# Nanobody variants against a helix and strand surface of a PIN domain

The surface covered by this nanobody lay on a PIN domain-containing protein, where a helix ran beside the strands near the C-terminus. The helix presented a tryptophan and several alanines among glutamates, while the strands and neighbouring loops added aliphatic and basic side chains. All structures and outcomes here were computed, and none was measured in an assay.

Target sequence: MSGALVLDSEGLAKAVQRDREVHEWLVAAREADLPVVTSAAVLVEVMHPRINDAALRWTLSRLRVEPVTQALAQSAAALLRAAGLHGHKYAIDAMLCATALQQPGRVTVLTPDVEDVGLLTAGHTRVVAAKV

Starting nanobody: QWQLVESGGGLVQAGGSLRLSCTASGFPLDSYITGWYRQTAGNEREWVAFIYPFGAIKYADSVKGRFTISRDNAKNTVYLQMNSLKPEDTAVYYCATRRLYSPEIASWGQGTPVTVSS

Folding the sequences together gives this model.
């Protein structure tokens, strides 16, 4: 019934930068009353020294940042194991995908790494990746 | 070249049902907002239903609960199932596609007339 639009690290960074394509997705999500979600883990990659702090705060105020609980981290580890991916490189991607899988309904993940999201969410057809 | 081709219109009794189809060519429906407008005699086209690339659906208040929009991406086709039809639903129904952030229609179909008799 409901769904979500999920932003990975690059999707969130582009939202902060007002990238045209990501902006178009965000406008459509607002029009459709679709929640926009990211993982708290994603902030580790996005909050670098050169980021525009005011733009970041404004962007975060318009979306939901889900915490990384122990249960979520364990789910992310299970996704990595199932995909045959090693945690150091893919840890944040896996936590984001686990966050996506906790959302009800059809979930769209905005990511440049459609293949990686596809591997991590294999077998969960209600989660789809859209390349940005 | 972008094309939208509607079908399924016709004459139906009040309380009846019709299913409209819209097949797109030249572009993939899953990249755009696609849906239906309708136009009654002497009036402007009014929005009926949209389906978004991410699968969300919106309906005009006047059709909620009676109309259902759906999409078959493999056939590049959008459907409008119209149930419990009323004479006020009589209109020419147009398939339309627009970009994600703009209400401006990028492409229109030719229209398919629907007449609901009392």
């Amino acid at each position: 019934m409901s769904g979500a639009l999920v932003l990975d690290s690059e999707g969130l960074a582009k939202a902060v930068q007002r990238d045209r394509e990501v902006h178009e997705w965000l406008v459509a999500a607002r029009e459709a009353d679709l929640p926009v979600v990211t993982s708290a883990a994603v902030l580790v990659e996005v909050m670098h020294p050169r980021i525009n702090d005011a733009a970041l705060r404004w962007t975060l105020s318009r979306l939901r940042v889900e915490p990384v609980t122990q249960a979520l981290a364990q789910s992310a580890a299970a996704l990595l194991r199932a995909a045959g991916l090693h945690g150091h490189k893919y840890a944040i991607d896996a936590m984001l995908c686990a966050t996506a899988l906790q959302q009800p309904g059809r979930v769209t993940v905005l990511t440049p790494d459609v293949e990686d999201v596809g591997l991590l969410t294999a077998g969960h057809t209600r989660v789809v990746a859209a390349k940005v | 070249q972008w094309q939208l081709v509607e079908s399924g219109g016709g004459l139906v009794q009040a309380g009846g049902s019709l299913r409209l189809s819209c097949t797109a060519s030249g572009f993939p429906l899953d990249s755009y907002i696609t849906g239906w407008y309708r136009q009654t005699a002497g009036n402007e086209r009014e929005w009926v239903a949209f389906i978004y690339p991410f699968g969300a659906i919106k309906y005009a208040d006047s059709v909620k609960g009676r109309f259902t929009i759906s999409r078959d991406n493999a056939k590049n086709t959008v459907y409008l199932q119209m149930n419990s039809l009323k004479p006020e639903d009589t209109a020419v129904y147009y398939c339309a596609t627009r970009r994600l952030y703009s209400p401006e229609i990028a492409s229109w179909g030719q229209g398919t007339p629907v007449t609901v008799s009392s």

Numbering is sequential along each chain and follows no antibody scheme. Each step made one or more substitutions in the parent sequence, meaning the best nanobody up to that point, and was judged against it.

## 1. R98→N

R98→N ranked far worse than the starting sequence. In CDR3, R98 had formed a salt bridge with E31 on the target helix. Asparagine is shorter and neutral, so losing that charge pair was a plausible cause, although the variant could not be placed reliably on the target.

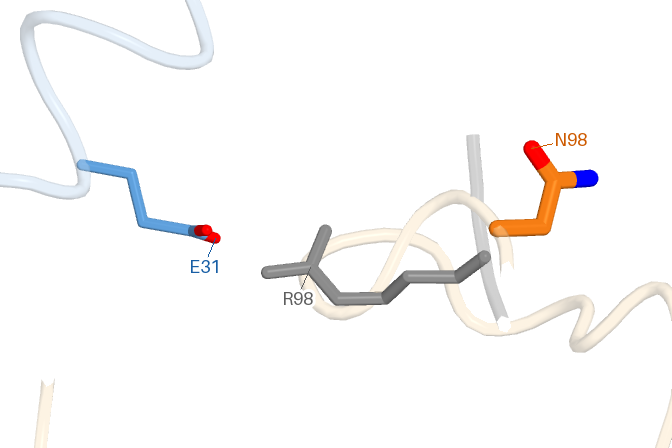
R98→N laid onto the earlier pose near target E31, with the old side chain gray, the new one orange and target residues blue. Dashes in these pictures mark polar contacts in a single prediction; a bond that most other predictions lack is treated as absent in the text.

## 2. I33→V

Trimming CDR1 with I33→V gave a predicted loss. The nanobody's I33 had only grazed target E31, yet removing one carbon left the binding mode uncertain. So marginal a contact did not explain the result.

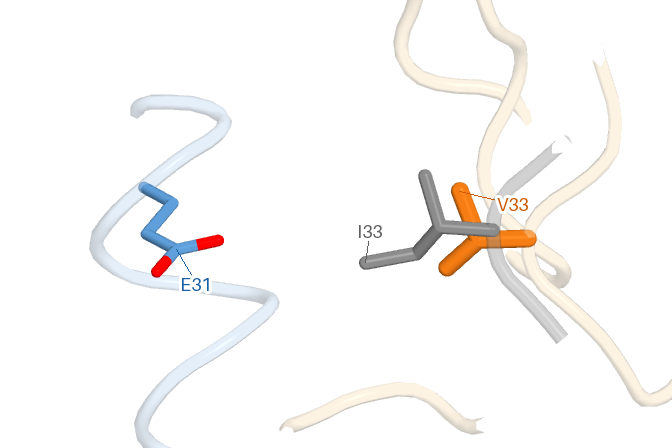
I33→V beside target E31.

## 3. Y101→F

Y101→F was expected to hurt binding badly. The CDR3 tyrosine had rested against target E24 and V27, and with phenylalanine no dependable complex emerged. The hydroxyl may have made the ring easier to accommodate beside a glutamate, though no hydrogen bond to the target had been seen for it.

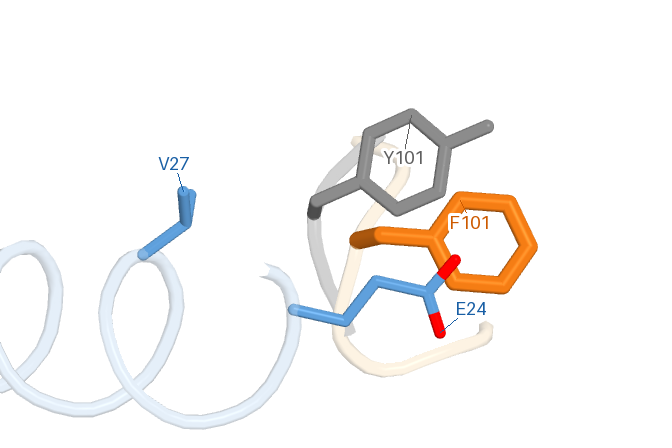
Y101→F with target E24 and V27.

## 4. I33→N + G55→F + L100→Y

The combination I33→N + G55→F + L100→Y brought a large predicted loss. In the parent sequence, I33 and the CDR2 residue G55 had only brushed target E31 and R106, respectively, whereas L100 in CDR3 had lain against target E24, W25 and A28. The variant added polarity at one site and bulk at two, and its placement was unresolved. No single substitution could be blamed from this step alone.

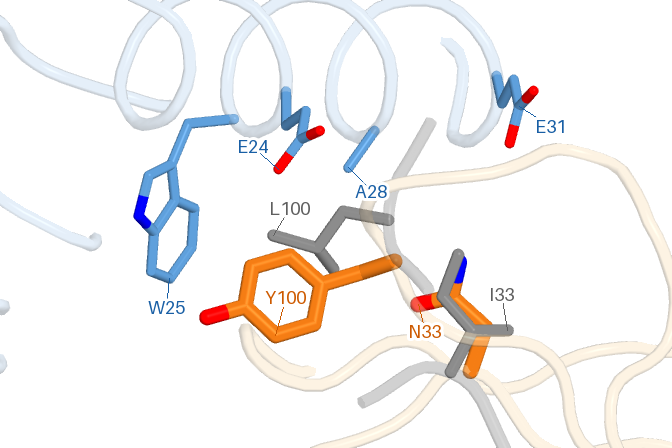
L100→Y and I33→N with target E24, W25, A28 and E31.

## 5. Y52→G + L100→D + Y101→F

Together, Y52→G + L100→D + Y101→F ranked far worse. Glycine removed a CDR2 side chain that had hydrogen-bonded to target E31 and covered E31 and A32. Aspartate put a negative charge where leucine had met target E24 and W25, probably a poor match for both. The complex was ill defined, but Y101→F had caused that by itself, so the cost of the other two remained unknown.

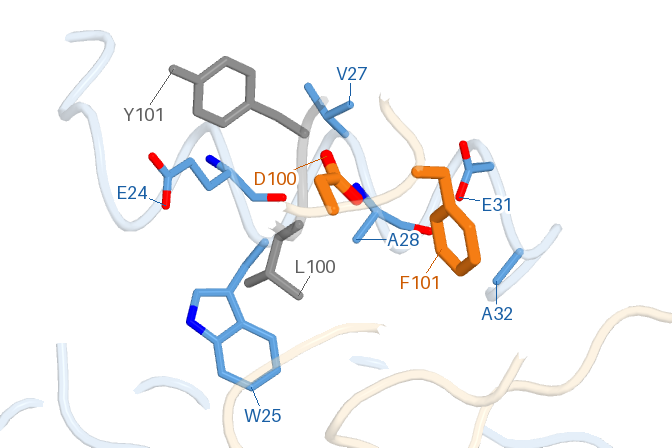
L100→D and Y101→F laid onto the earlier pose, with target E24, W25, V27, A28, E31 and A32.

## 6. L100→Y

On its own, L100→Y produced a large predicted loss. Leucine's fit against target E24, W25 and A28 gave way to no convincing arrangement, suggesting that a long, rigid side chain with a polar tip suited this spot poorly. This substitution could have sufficed for the outcome of step 4. The starting nanobody remained the parent sequence.

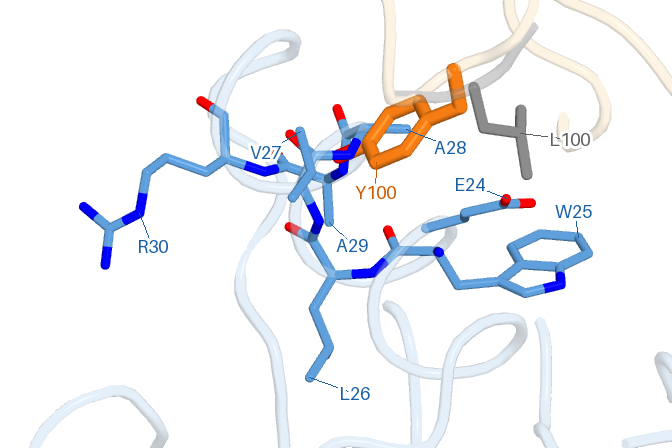
L100→Y laid onto the earlier pose, beside target residues E24 through R30.

## 7. Y101→G

Y101→G produced a large predicted gain and was carried forward. With the ring gone from target E24 and V27, the nanobody shifted, and the backbone of its G101 hydrogen-bonded to target R20 and E24. Glycine's small size and flexibility probably let the main chain approach these charged groups.

The shift reached across the interface. Nanobody D30 gained a salt bridge with target R106, nanobody N73 settled against the same arginine, and nanobody F54 reached target L5. Meanwhile, Y52 in CDR2 gave up its contacts with target E31 and A32, including the hydrogen bond. The benefit may therefore have come from the whole rearrangement.

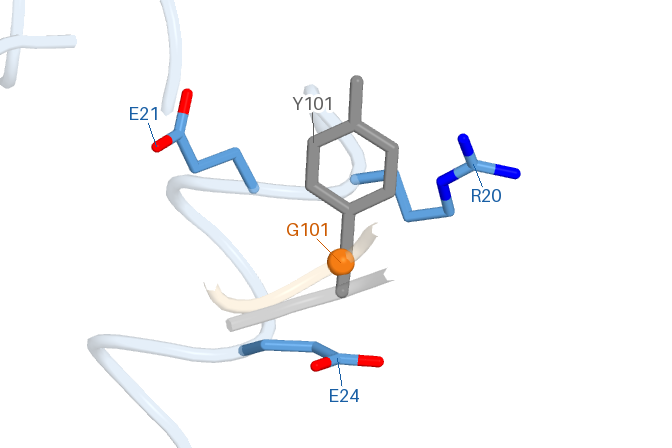
Y101→G with target R20, E21 and E24, the old binder laid onto the new pose.

## 8. G101→S

G101→S ranked worse than the new parent sequence. Serine touched target E24 but lacked glycine's backbone hydrogen bonds, and the nanobody moved again. Its Y52 regained target E31 and A32, while the recent contacts with target R106 and L5 disappeared. Even a small side chain seemed enough to undo the rearrangement.

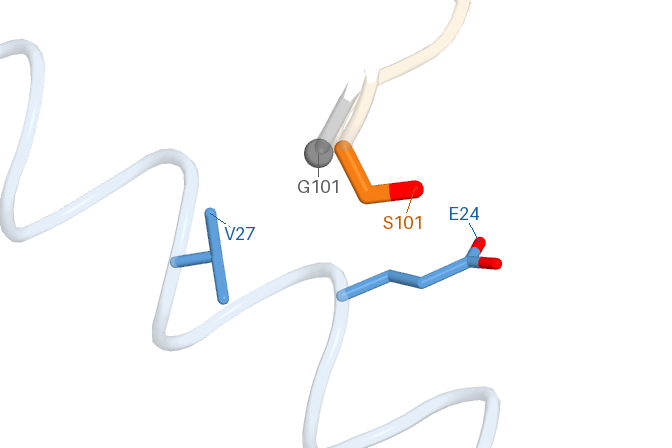
G101→S with target E24 and V27, the old binder laid onto the new pose.

## 9. L100→I

A large predicted loss followed L100→I. Leucine had been lying against target E24 and W25, and its isomer yielded no trustworthy pose. Since the two are similarly hydrophobic, shape was the likely issue: isoleucine branches next to the backbone, which can restrict a loop and misdirect the side chain.

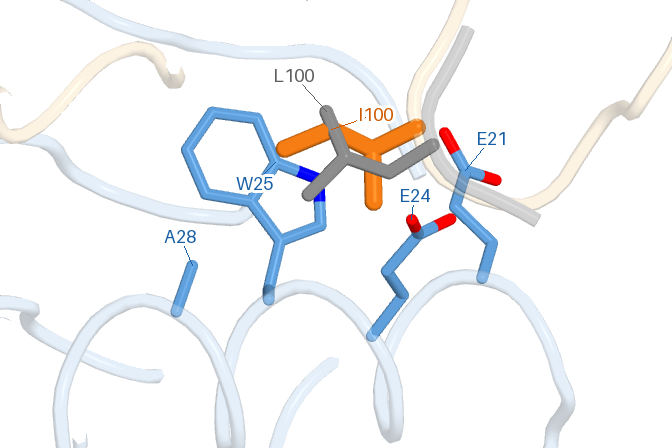
L100→I with target E21, E24, W25 and A28.

## 10. D30→E

Lengthening a CDR1 side chain with D30→E was expected to help, and it entered the parent sequence. Glutamate kept the salt bridge to target R106 and also lay against R106 and V128, although nanobody N73 lost its contact with that arginine. The extra methylene apparently let one residue pair with the charge and cover part of the neighbouring strand.

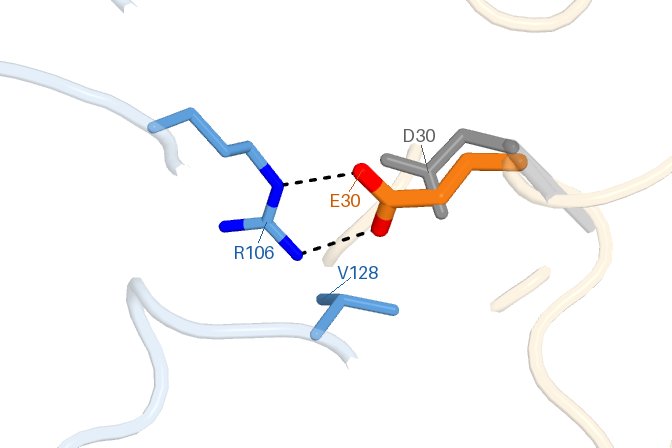
D30→E with target R106 and V128.

## 11. R99→H

With R99→H, the nanobody ranked worse. This CDR3 arginine had linked two parts of the target, making a salt bridge to E21 on the helix and a hydrogen bond to the backbone of K131 on a strand. Histidine managed only a hydrogen bond to E21. Being shorter and mostly uncharged, it presumably could not serve both partners.

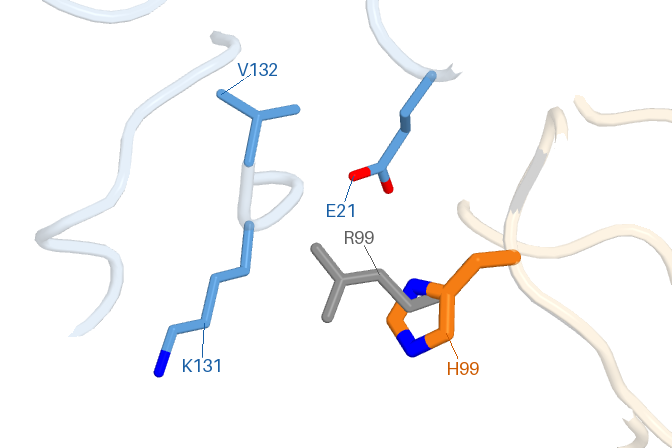
R99→H with target E21, K131 and V132.

## 12. F54→S

F54→S led to a large predicted loss. From CDR2, the phenylalanine had occupied a mostly nonpolar pocket formed by target L5, W25, A28, A29, A32, L34 and T108. Serine would leave much of that space empty and bring a hydroxyl into greasy surroundings, which could explain why no reliable complex was obtained.

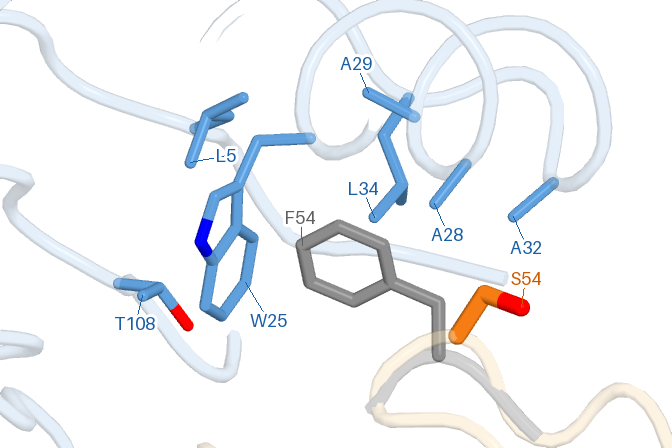
F54→S laid onto the earlier pose, with target L5, W25, A28, A29, A32, L34 and T108.

## 13. F54→Y

At the same position, F54→Y ranked worse. Tyrosine retained most of the pocket contacts and hydrogen-bonded to target T108, but no longer reached L5. Elsewhere, nanobody S31 and R99 gained packing against target A130 and E21, respectively, while nanobody E30 lost its packing against R106. The new hydrogen bond perhaps failed to repay the cost of burying a hydroxyl.

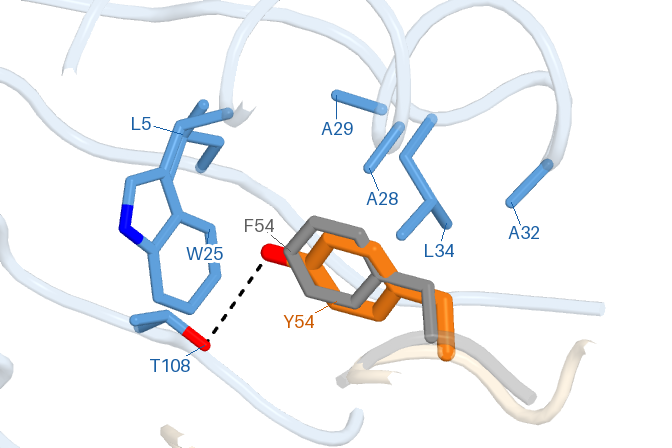
F54→Y among target L5, W25, A28, A29, A32, L34 and T108.

## 14. P28→E

P28→E was expected to hurt. The CDR1 proline had sat against target V128, whereas glutamate found no lasting partner, and nanobody E30 also stopped packing against target R106. A compact, nonpolar ring probably suited the valine better and may have steadied the loop.

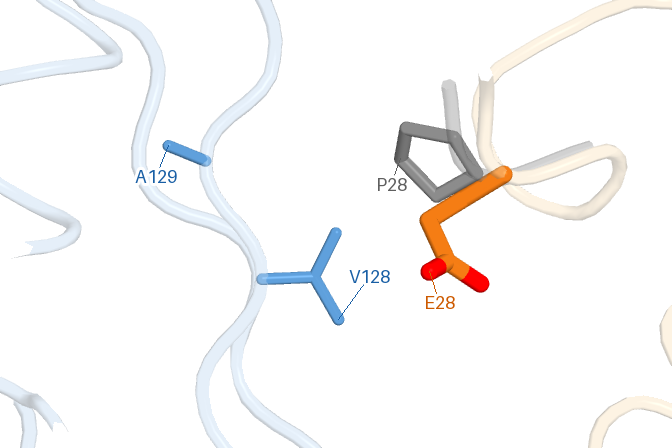
P28→E with target V128 and A129.

## 15. S31→V + F54→L + A56→K

The combination S31→V + F54→L + A56→K gave a predicted gain and became the parent sequence. In CDR1, serine had only skimmed the target, but valine made nonpolar contacts with target W25, V128 and A130. In CDR2, lysine replaced an alanine that had no steady partner, lying along target E31 and forming a salt bridge with it.

Nanobody L54 kept target W25, A28, A29 and L34 but gave up L5, A32 and T108. Nanobody E30 lost its packing against target R106 while keeping the salt bridge. The new contacts may have outweighed these losses, but none of the three substitutions was tested alone.

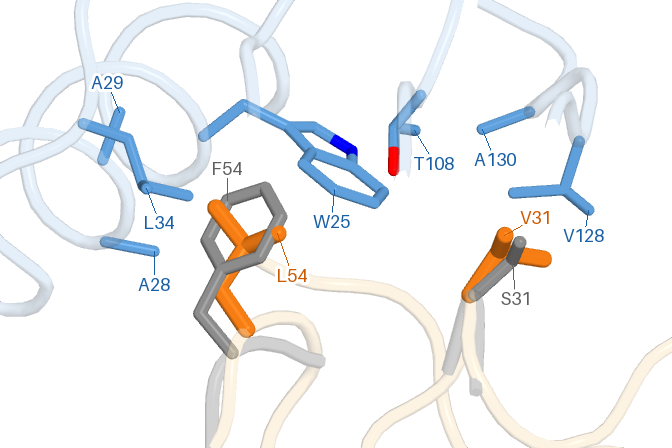
F54→L and S31→V with target W25, A28, A29, L34, T108, V128 and A130.

## 16. P28→D + L54→F + L100→F

P28→D + L54→F + L100→F left the ranking essentially unchanged and was not kept. Aspartate nearly lost proline's contact with target V128, while nanobody F54 recovered target L5, A32 and T108. In CDR3, F100 added target E21 and A28 to E24 and W25, and the G101 backbone regained a hydrogen bond to target E24. Nanobody K56 no longer lay along target E31. Gains and losses may have cancelled, but in this setting an aromatic ring at position 100 was tolerated.

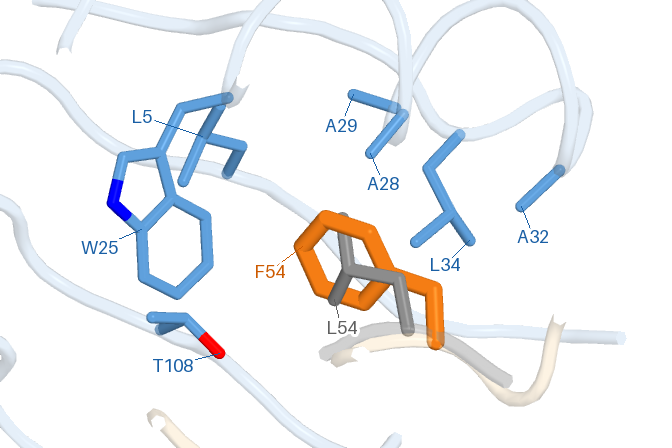
L54→F with target L5, W25, A28, A29, A32, L34 and T108.

## 17. E30→Y + P53→N + L54→T

The variant carrying E30→Y + P53→N + L54→T ranked far worse. Tyrosine removed the charge that had paired with target R106. Asparagine and threonine put polar groups where the CDR2 proline had met target W25 and the leucine had entered the adjoining pocket. Any of these could have contributed, and the pose was too uncertain to distinguish them.

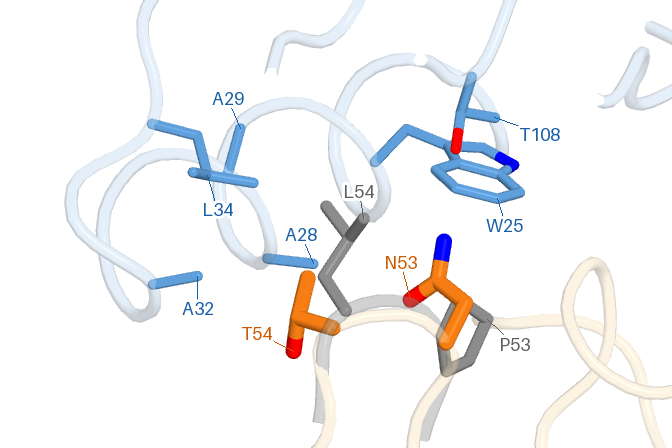
L54→T and P53→N laid onto the earlier pose, with target W25, A28, A29, A32, L34 and T108.

## 18. G101→Y

Restoring the original residue with G101→Y gave a predicted loss. Glycine had been only lightly in touch with target R20 and E24 in this parent sequence, and tyrosine now leaned on R20 and E21. However, nanobody K56 lost its packing against target E31, and nanobody R99 lost its hydrogen bond to the target K131 backbone. The ring seemed to gain local contact at the expense of the fit elsewhere.

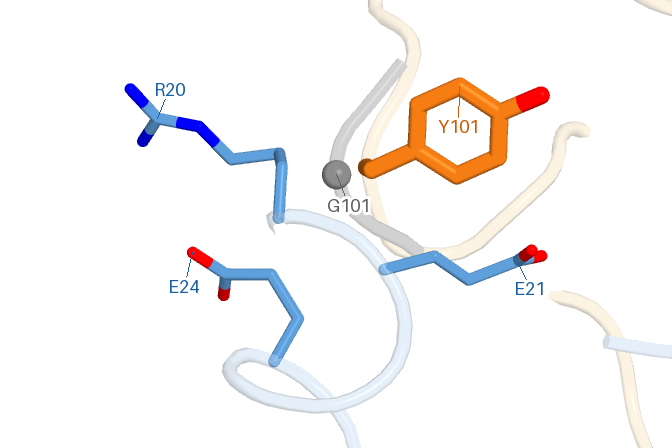
G101→Y with target R20, E21 and E24.

## The best design and what the target favors

The best design was that of step 15, which ranked far better than the start and had a confidently predicted interface. It carried D30→E + S31→V + F54→L + A56→K + Y101→G.

Final nanobody: QWQLVESGGGLVQAGGSLRLSCTASGFPLEVYITGWYRQTAGNEREWVAFIYPLGKIKYADSVKGRFTISRDNAKNTVYLQMNSLKPEDTAVYYCATRRLGSPEIASWGQGTPVTVSS

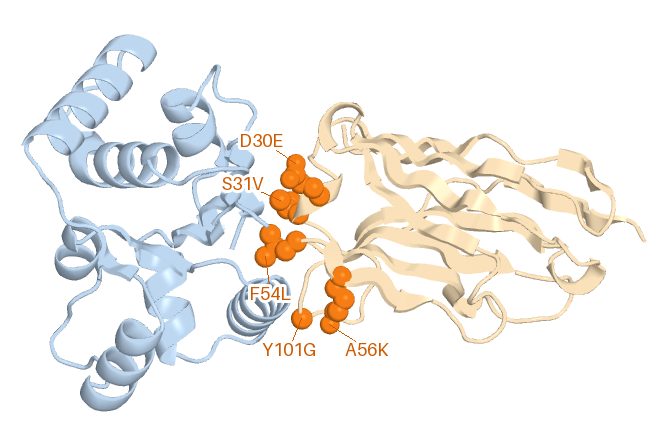
The final complex, with the target pale blue, the nanobody pale orange and side chains that differ from the start as orange spheres.

The predictions favored a nonpolar centre around target W25, supplied by nanobody V31, P53, L54 and L100, with nanobody P28 covering target V128 nearby. Leucine or phenylalanine suited position 54, whereas tyrosine and especially serine were expected to hurt. Position 100 favored leucine and tolerated phenylalanine in one combination, but isoleucine and tyrosine each brought large predicted losses.

Around that centre, the favored design matched the target's charges: nanobody E30 with target R106, K56 with target E31, and R99 with target E21, the arginine also reaching the target K131 backbone. At position 101 the predictions preferred glycine, apparently because it let the other contacts settle. They argued against putting polar groups into the hydrophobic pocket, shortening or neutralizing the charged side chains at its rim, and adding a side chain at nanobody position 101.